# Fitting an antibody to a winged helix protein

How can an antibody grip a surface where small nonpolar patches lie among charged side chains and exposed backbone? It must cover the patches while offering partners to the polar groups it shields from water. Here that surface belongs to a bacterial winged helix DNA-binding domain-containing protein.

Target: MVKTRPAFNPIVHPAHRLQICSFLAGVKEGEFRPLREELGVSDSVLSKQLRILEEAGYVALRKAPVAGKGRVRTWITLTRPGKRALESHIAALHRMTRGALPVA

Starting antibody Fv: VH: EVQLVQSGAEVKKPGESLKISCKGSGYTFTIFVIGWVRQMPGKGLEWMGYIFPVDSDTRYSEKFKVQVTISADKSISTAYLQWSSLKASDTAMYYCARRLKYDPSRGDIFVWGQGTLVTVSS VL: DIVMTQTPLSLSVTPGQPASISCRSSQSLLRSDGNNGLHWYLQKPGQSPQLLIYEASNRASGVPDRFSGSGSGTDFTLKISRVEAEDVGVYYCMQTLQELFTFGQGTKVEIK

Modelled complex:
């Protein structure tokens, strides 16, 4: 079987982008508002971080209307390249910290 | 949406081997620690150990480190708990658990499997 | 290992009455960010454990407001303001400050 090779990723490493990728890794699809609330940031800060990740090919955004008076909602998924980048980055961090990762 | 589905109940005899499974779905399996918890009949919960599937780094409780093997197969998003030679004292409910996708505290909130009852008797 | 000690080990409560469960750790569970690595779970009969309170005082989603957690450092309390029939089961505190994680012994709550 192919093993995950550790590889530090500077696009994923910054705190907010690491939080975004980790959040998205835990679900099939994330929504903008819950993600923003999780990070504790403004709309503009989250939008900027998502654009950086999207330009790297690590996330995909789709907009879908909500029935009734709701506004268009933005849905975010971690792409296959994004999953691989996150996996290799987390493996690199785990190797550096010898298992002192917060996921335990 | 996020689910841990464990293999079915087992009835075994002392000395037999056993491998029970925990399949994760609805998330990226490799970057979340999976742990195993034992509950003996009428007793409390005790962590047996953990595996980090991305690199297979494994930690065992001192009590269990010789008794069981924890492993994972990333290609099928499945973690395992395995005995090479069962004892009657291994009769228990076994749960797998992993960190919840949504964690409003950043705390260690776990999603639990449904449990696998293992009965070891003559 | 961090030892978690619960008291009492069992409670028999009249419906509608309050209940209080204590959990003491052998080491401080307070992190540098001000949060405690201490959580409360309820295991109802025949079920997997379910989260009630995380980081000492935060209710998990869907948990009724009659449940509350308090404490910091080494001493923690779970309170149920009015016990209902559906609250029957075994309550566990669990620390996640240090691997390996450890549970308290459990407190069995029954209705009189």
């Amino acid at each position: 079987m192919v093993k995950t090779r550790p590889a530090f990723n500077p696009i994923v490493h910054p705190a907010h982008r690491l939080q975004i990728c980790s959040f998205l890794a835990g679900v099939k699809e994330g929504e903008f508002r819950p993600l923003r609330e999780e990070l504790g940031v403004s709309d503009s800060v989250l939008s900027k971080q998502l654009r950086i990740l999207e330009e790297a090919g690590y996330v995909a955004l789709r907009k879908a209307p909500v029935a009734g008076k709701g506004r268009v909602r933005t849905w975010i998924t971690l792409t296959r390249p994004g999953k691989r980048a996150l996996e290799s980055h987390i493996a690199a961090l785990h190797r550096m910290t010898r298992g002192a990762l917060p996921v335990a | 949406e996020v689910q841990l589905v464990q293999s079915g109940a087992e009835v075994k005899k002392p000395g037999e081997s056993l491998k029970i499974s925990c399949k994760g779905s609805g998330y990226t399996f490799t970057i979340f620690v999976i742990g195993w918890v034992r509950q003996m009949p009428g007793k409390g919960l005790e962590w047996m150990g953990y595996i980090f599937p991305v690199d297979s780094d494994t930690r065992y409780s001192e009590k269990f480190k010789v008794q069981v093997t924890i492993s994972a197969d990333k290609s099928i998003s499945t973690a395992y708990l395995q005995w090479s030679s069962l004892k009657a004292s291994d009769t228990a409910m076994y749960y797998c658990a992993r960190r919840l996708k949504y964690d409003p505290s950043r705390g260690d909130i776990f999603v639990w499997g449904q449990g696998t009852l293992v009965t070891v008797s003559s | 290992d961090i030892v978690m000690t619960q008291t009492p080990l069992s409670l028999s409560v009249t419906p509608g009455q309050p209940a209080s469960i204590s959990c003491r750790s052998s080491q401080s569970l307070l992190r540098s960010d001000g949060n405690n690595g201490l959580h409360w779970y309820l295991q109802k009969p025949g079920q997997s454990p379910q989260l009630l309170i995380y980081e000492a005082s935060n209710r998990a989603s869907g948990v009724p407001d009659r449940f509350s957690g308090s404490g910091s450092g080494t001493d923690f309390t779970l309170k149920i303001s009015r016990v209902e029939a559906e609250d029957v089961g075994v309550y566990y505190c669990m620390q996640t400050l240090q691997e390996l994680f450890t549970f308290g012994q459990g407190t069995k709550v029954e209705i009189k």

Every binding verdict below is computed from a predicted structure, so neither structures nor outcomes are measurements. Numbering runs sequentially along each chain. Each variant is made from the parent sequence, the best design so far, and only improvements carry forward.

## Variant 1

Problem: What does lengthening an acid in CDR-H2 with heavy-chain D55E do?

Solution: The variant is predicted to bind more weakly. Aspartate hydrogen-bonds to target H94, but the glutamate variant cannot be placed reliably, leaving its contacts unknown.

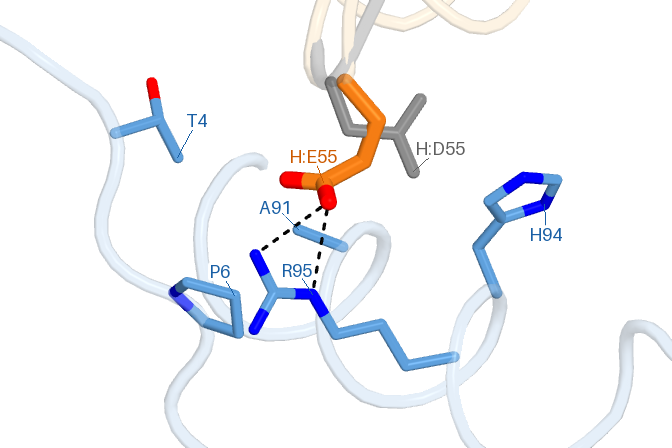
Heavy-chain D55E is shown with the old side chain gray, the new one orange, and target residues including H94 and R95 blue. Here and below, any dashes link polar atoms that lie close in one sampled model; the discussion ignores those that don't recur across predictions.

## Variant 2

Problem: How does heavy-chain T28S, in CDR-H1, fare?

Solution: A weaker binder is expected, with an uncertain pose. Threonine hydrogen-bonds to the backbone of target A25 and rests against A25 and E87. Serine lacks its methyl group, which may cost packing.

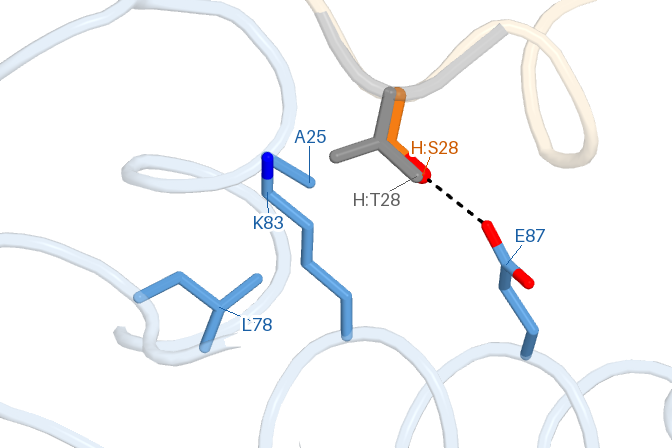
Heavy-chain T28S appears with target A25, K83 and E87.

## Variant 3

Problem: What follows from heavy-chain F32N and R106N with light-chain E99L?

Solution: Predicted binding weakens, and no dependable pose emerges. Heavy-chain F32 covers target A25 and G26, while the other two positions contribute little contact, so losing the ring is a plausible cause.

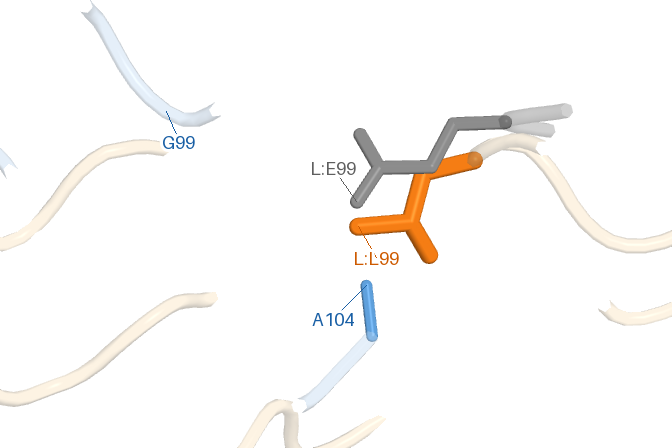
Light-chain E99L is overlaid on the parent pose with target G99 and A104.

## Variant 4

Problem: What happens when heavy-chain D108P puts proline in CDR-H3?

Solution: The variant is predicted to bind more tightly and becomes the parent sequence. Neither residue steadily contacts the target, but the pose shifts and heavy-chain R98 gains a hydrogen bond to the backbone of target G26. Proline may act indirectly by constraining the loop.

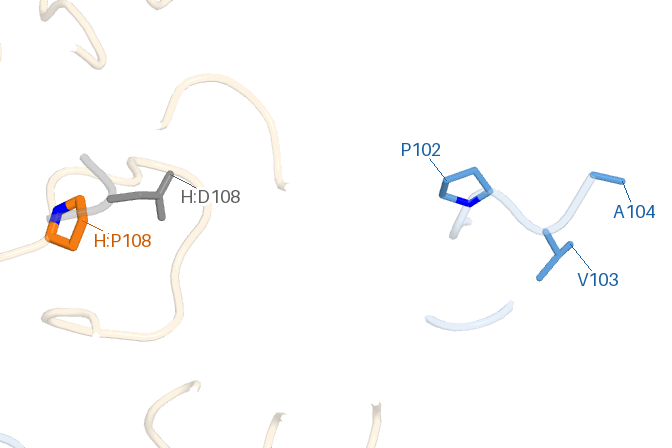
Heavy-chain D108P appears with target P102, V103 and A104.

## Variant 5

Problem: How do heavy-chain T28L, V54I and D55E behave together?

Solution: This is expected to be a much stronger binder, and all three mutations carry forward. Leucine keeps threonine's backbone hydrogen bond to target A25 and its packing against A25, K83 and E87. Isoleucine still meets target T4 but trades A91 for E87. Glutamate gives up the hydrogen bond to target H94, lies against A91, H94 and R95, and forms a salt bridge with R95.

D55E alone is unfavorable in variant 1, so its longer reach may help only with these neighbors or in this shifted pose.

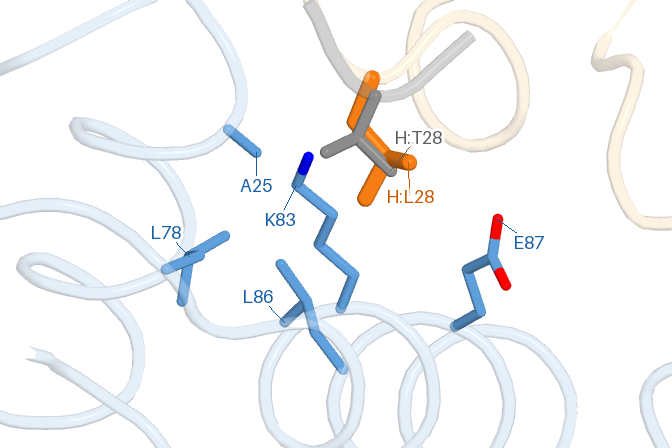
Heavy-chain T28L appears with target A25, K83 and E87.

## Variant 6

Problem: What do heavy-chain P104M, R106H and G107H do in CDR-H3?

Solution: Predicted binding is about the same, so the parent sequence stays. The pose moves, but none of these positions holds a steady target contact before or after.

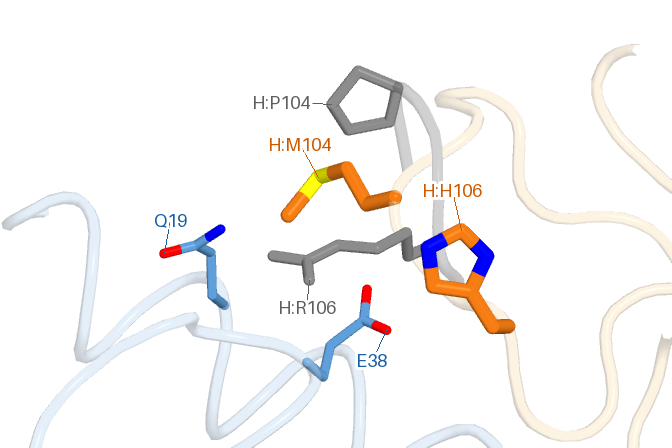
Heavy-chain R106H and P104M appear with target Q19 and E38, the parent overlaid on the new pose.

## Variant 7

Problem: What comes of heavy-chain F52Y and I54R with light-chain R31L?

Solution: Much weaker binding is predicted, without a reliable pose. In the parent, the phenylalanine meets target I90 and H94, the isoleucine meets T4 and E87, and the light-chain arginine grazes V103. Added polarity in CDR-H2 may spoil that packing.

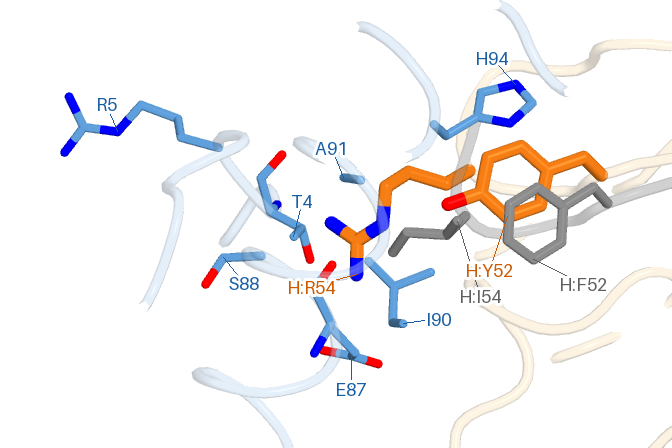
Heavy-chain I54R and F52Y are overlaid on the parent pose with target T4, E87, I90 and H94.

## Variant 8

Problem: How does CDR-H1 respond to heavy-chain T30H?

Solution: The variant is expected to be a far weaker binder, and its placement is uncertain. Threonine touches and hydrogen-bonds to target E87. Histidine can also donate a hydrogen bond, but its ring probably cannot match that compact geometry.

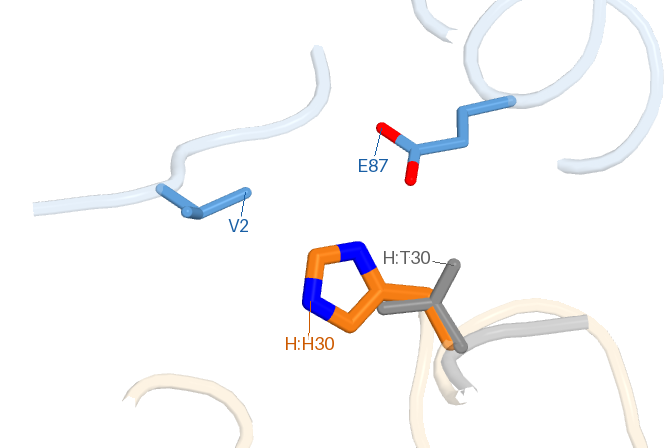
Heavy-chain T30H appears with target V2 and E87.

## Variant 9

Problem: What about heavy-chain Y27L, F32Y and K101I?

Solution: Predicted binding falls sharply, leaving no trustworthy pose. Both original rings lie against target G26, with the phenylalanine also covering A25, while the lysine only brushes H94 and G99. Disturbing the aromatic cover over these small residues may be responsible.

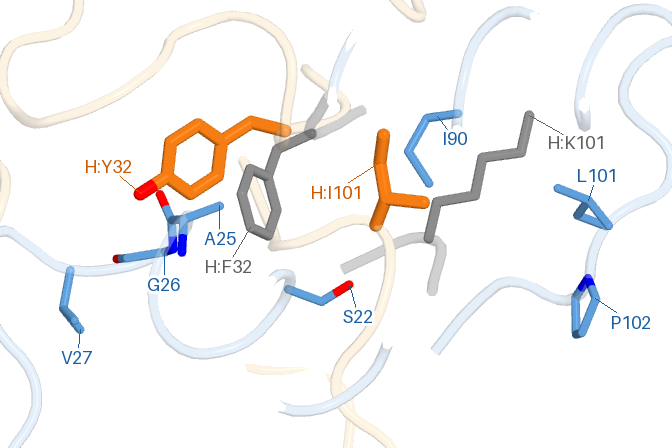
Heavy-chain K101I and F32Y are overlaid on the parent pose with target A25, G26 and L101.

## Variant 10

Problem: Where do heavy-chain G26M, I31L and F32W, all in CDR-H1, lead?

Solution: The variant is predicted to bind far more weakly, with its pose unresolved. The parent's glycine shares a backbone hydrogen bond with target K28, its isoleucine nestles among A25, L86, E87 and I90, and its phenylalanine covers A25 and G26. The replacements are hydrophobic, suggesting that shape matters too.

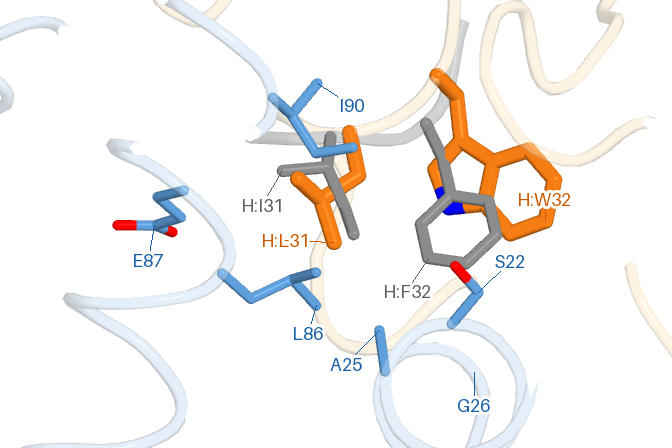
Heavy-chain I31L and F32W appear with target A25, G26, L86 and I90.

## Variant 11

Problem: What does removing a CDR-H3 hydroxyl through heavy-chain Y102F change?

Solution: Expected binding is essentially unchanged, and the mutation is not kept. Both rings contact target I90, and phenylalanine adds S22 as the pose shifts. The hydroxyl seems dispensable in this parent.

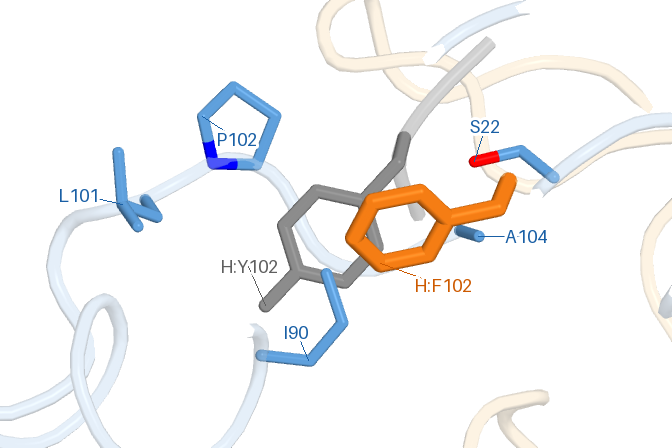
Heavy-chain Y102F appears with target S22 and I90.

## Variant 12

Problem: How do heavy-chain T30H, E55Y and G107K fare?

Solution: A much weaker binder is expected, with no settled pose. The threonine that bonds to target E87 is gone, as is the charge that pairs with R95. T30H is damaging alone, so the other mutations' share is unclear.

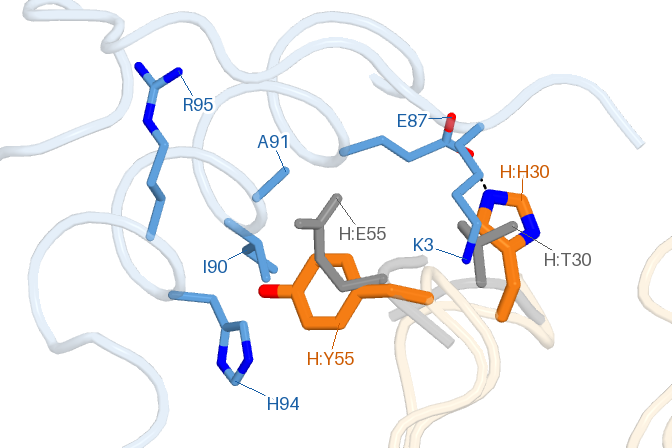
Heavy-chain E55Y and T30H appear with target E87, H94 and R95.

## Variant 13

Problem: What results from heavy-chain R59K, R98L and L100P?

Solution: Binding is predicted to be far weaker, and the complex cannot be modelled reliably. Leucine cannot reproduce the side-chain hydrogen bond from heavy-chain R98 to the backbone of target G26. Heavy-chain R59 only skims target R98, and heavy-chain L100 has no steady contact, though proline there could distort CDR-H3.

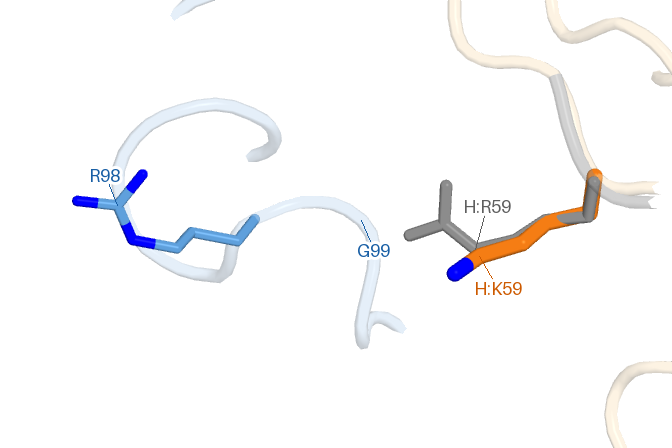
Heavy-chain R59K is overlaid on the parent pose with target R98 and G99.

## Variant 14

Problem: What happens when heavy-chain L28T restores the starting residue?

Solution: The variant is predicted to bind more weakly. The backbone hydrogen bond to target A25 survives, but the pose shifts and contact with K83 disappears. This isolates a contribution from leucine, plausibly through packing along the lysine's hydrocarbon stem.

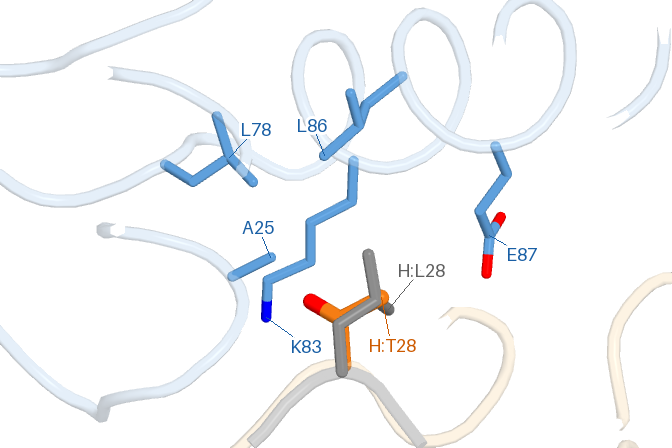
Heavy-chain L28T appears with target A25, K83 and E87.

## Variant 15

Problem: What is the effect of heavy-chain L28S, R99F and K101P?

Solution: Expect a far weaker binder, with no clear pose. Serine is probably too small to replace leucine against target A25, K83 and E87. The two original CDR-H3 residues scarcely reach the target, but replacing them might reshape their loop.

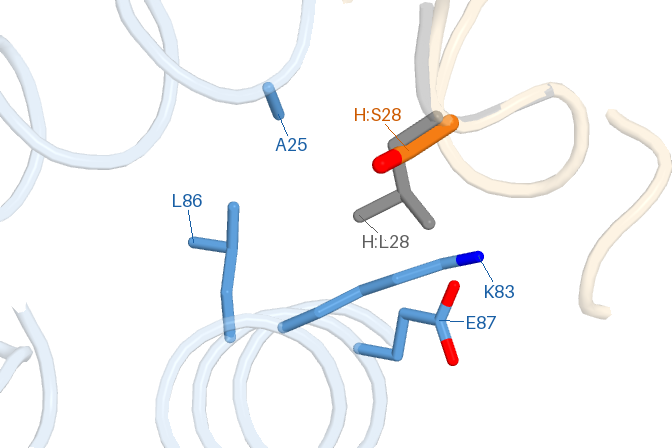
Heavy-chain L28S appears with target A25, K83 and E87.

## Variant 16

Problem: How do heavy-chain D57E and R106H combine with light-chain R31Y?

Solution: Predicted binding weakens greatly, and the new contacts are uncertain. The parent's aspartate hydrogen-bonds to target H94, heavy-chain R106 has no steady partner, and light-chain R31 grazes target V103. These contacts do not single out a cause.

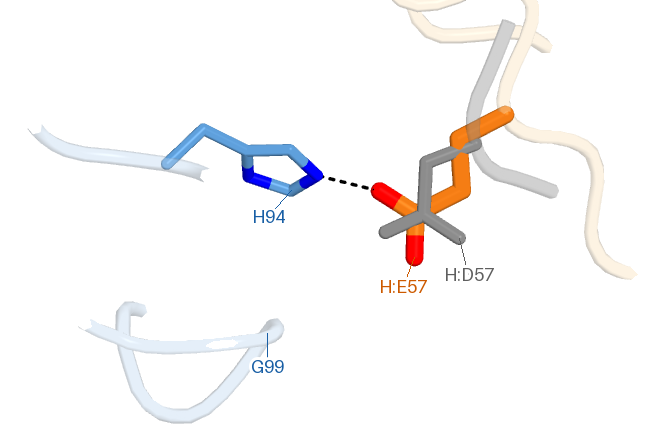
Heavy-chain D57E appears with target H94 and G99.

## Variant 17

Problem: How does heavy-chain D57E combine with light-chain D33N and F101L?

Solution: The variant is predicted to bind more tightly and becomes the parent sequence. Glutamate keeps the hydrogen bond to target H94 but loses its packing there. Light-chain N33 brushes target A104, light-chain position 101 loses a faint touch on target V103, and heavy-chain F52 leaves target I90. These changes do not readily explain the gain, though they suggest that D57E alone does not account for variant 16.

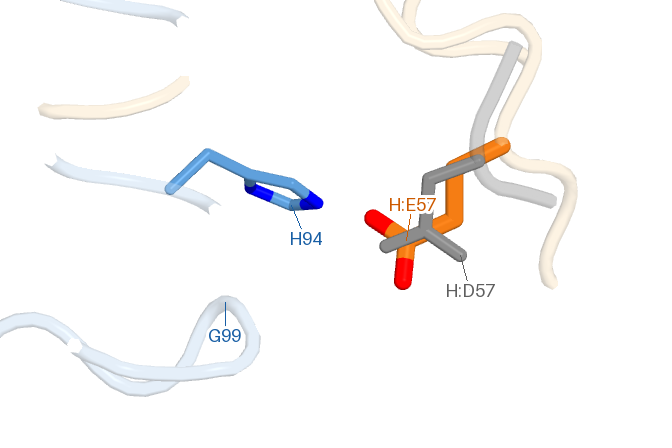
Heavy-chain D57E appears with target H94 and G99.

## What this target wants

Variant 17 is the best design, predicted to bind far more tightly than the start. It carries heavy-chain T28L, V54I, D55E, D57E and D108P with light-chain D33N and F101L.

Final sequence: VH: EVQLVQSGAEVKKPGESLKISCKGSGYLFTIFVIGWVRQMPGKGLEWMGYIFPIESETRYSEKFKVQVTISADKSISTAYLQWSSLKASDTAMYYCARRLKYDPSRGPIFVWGQGTLVTVSS VL: DIVMTQTPLSLSVTPGQPASISCRSSQSLLRSNGNNGLHWYLQKPGQSPQLLIYEASNRASGVPDRFSGSGSGTDFTLKISRVEAEDVGVYYCMQTLQELLTFGQGTKVEIK

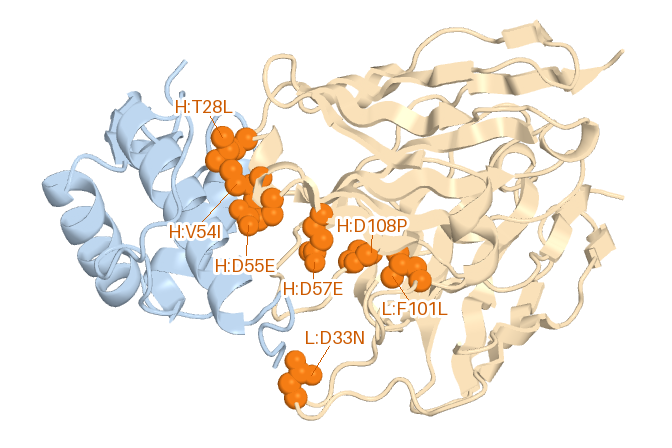
The final complex shows the target pale blue, the binder pale orange and the mutated side chains as orange spheres.

The predictions favor a closely fitted CDR-H1: heavy-chain L28 against target K83, a compact hydrogen-bond donor at heavy-chain 30 for target E87, and heavy-chain I31 among target A25, L86 and I90. Heavy-chain Y27 and F32 lay aromatic rings over target G26, whose backbone accepts a hydrogen bond from heavy-chain R98, perhaps aided by heavy-chain P108.

In CDR-H2, they favor nonpolar side chains at heavy-chain 52 and 54, with acids at 55 and 57 facing target R95 and H94. Either tyrosine or phenylalanine serves at heavy-chain 102, beside target I90.

They disfavor serine or threonine in place of heavy-chain L28, and histidine at heavy-chain 30. Less certainly, because those mutations come in groups, they argue against replacing heavy-chain F32, heavy-chain R98 or light-chain R31.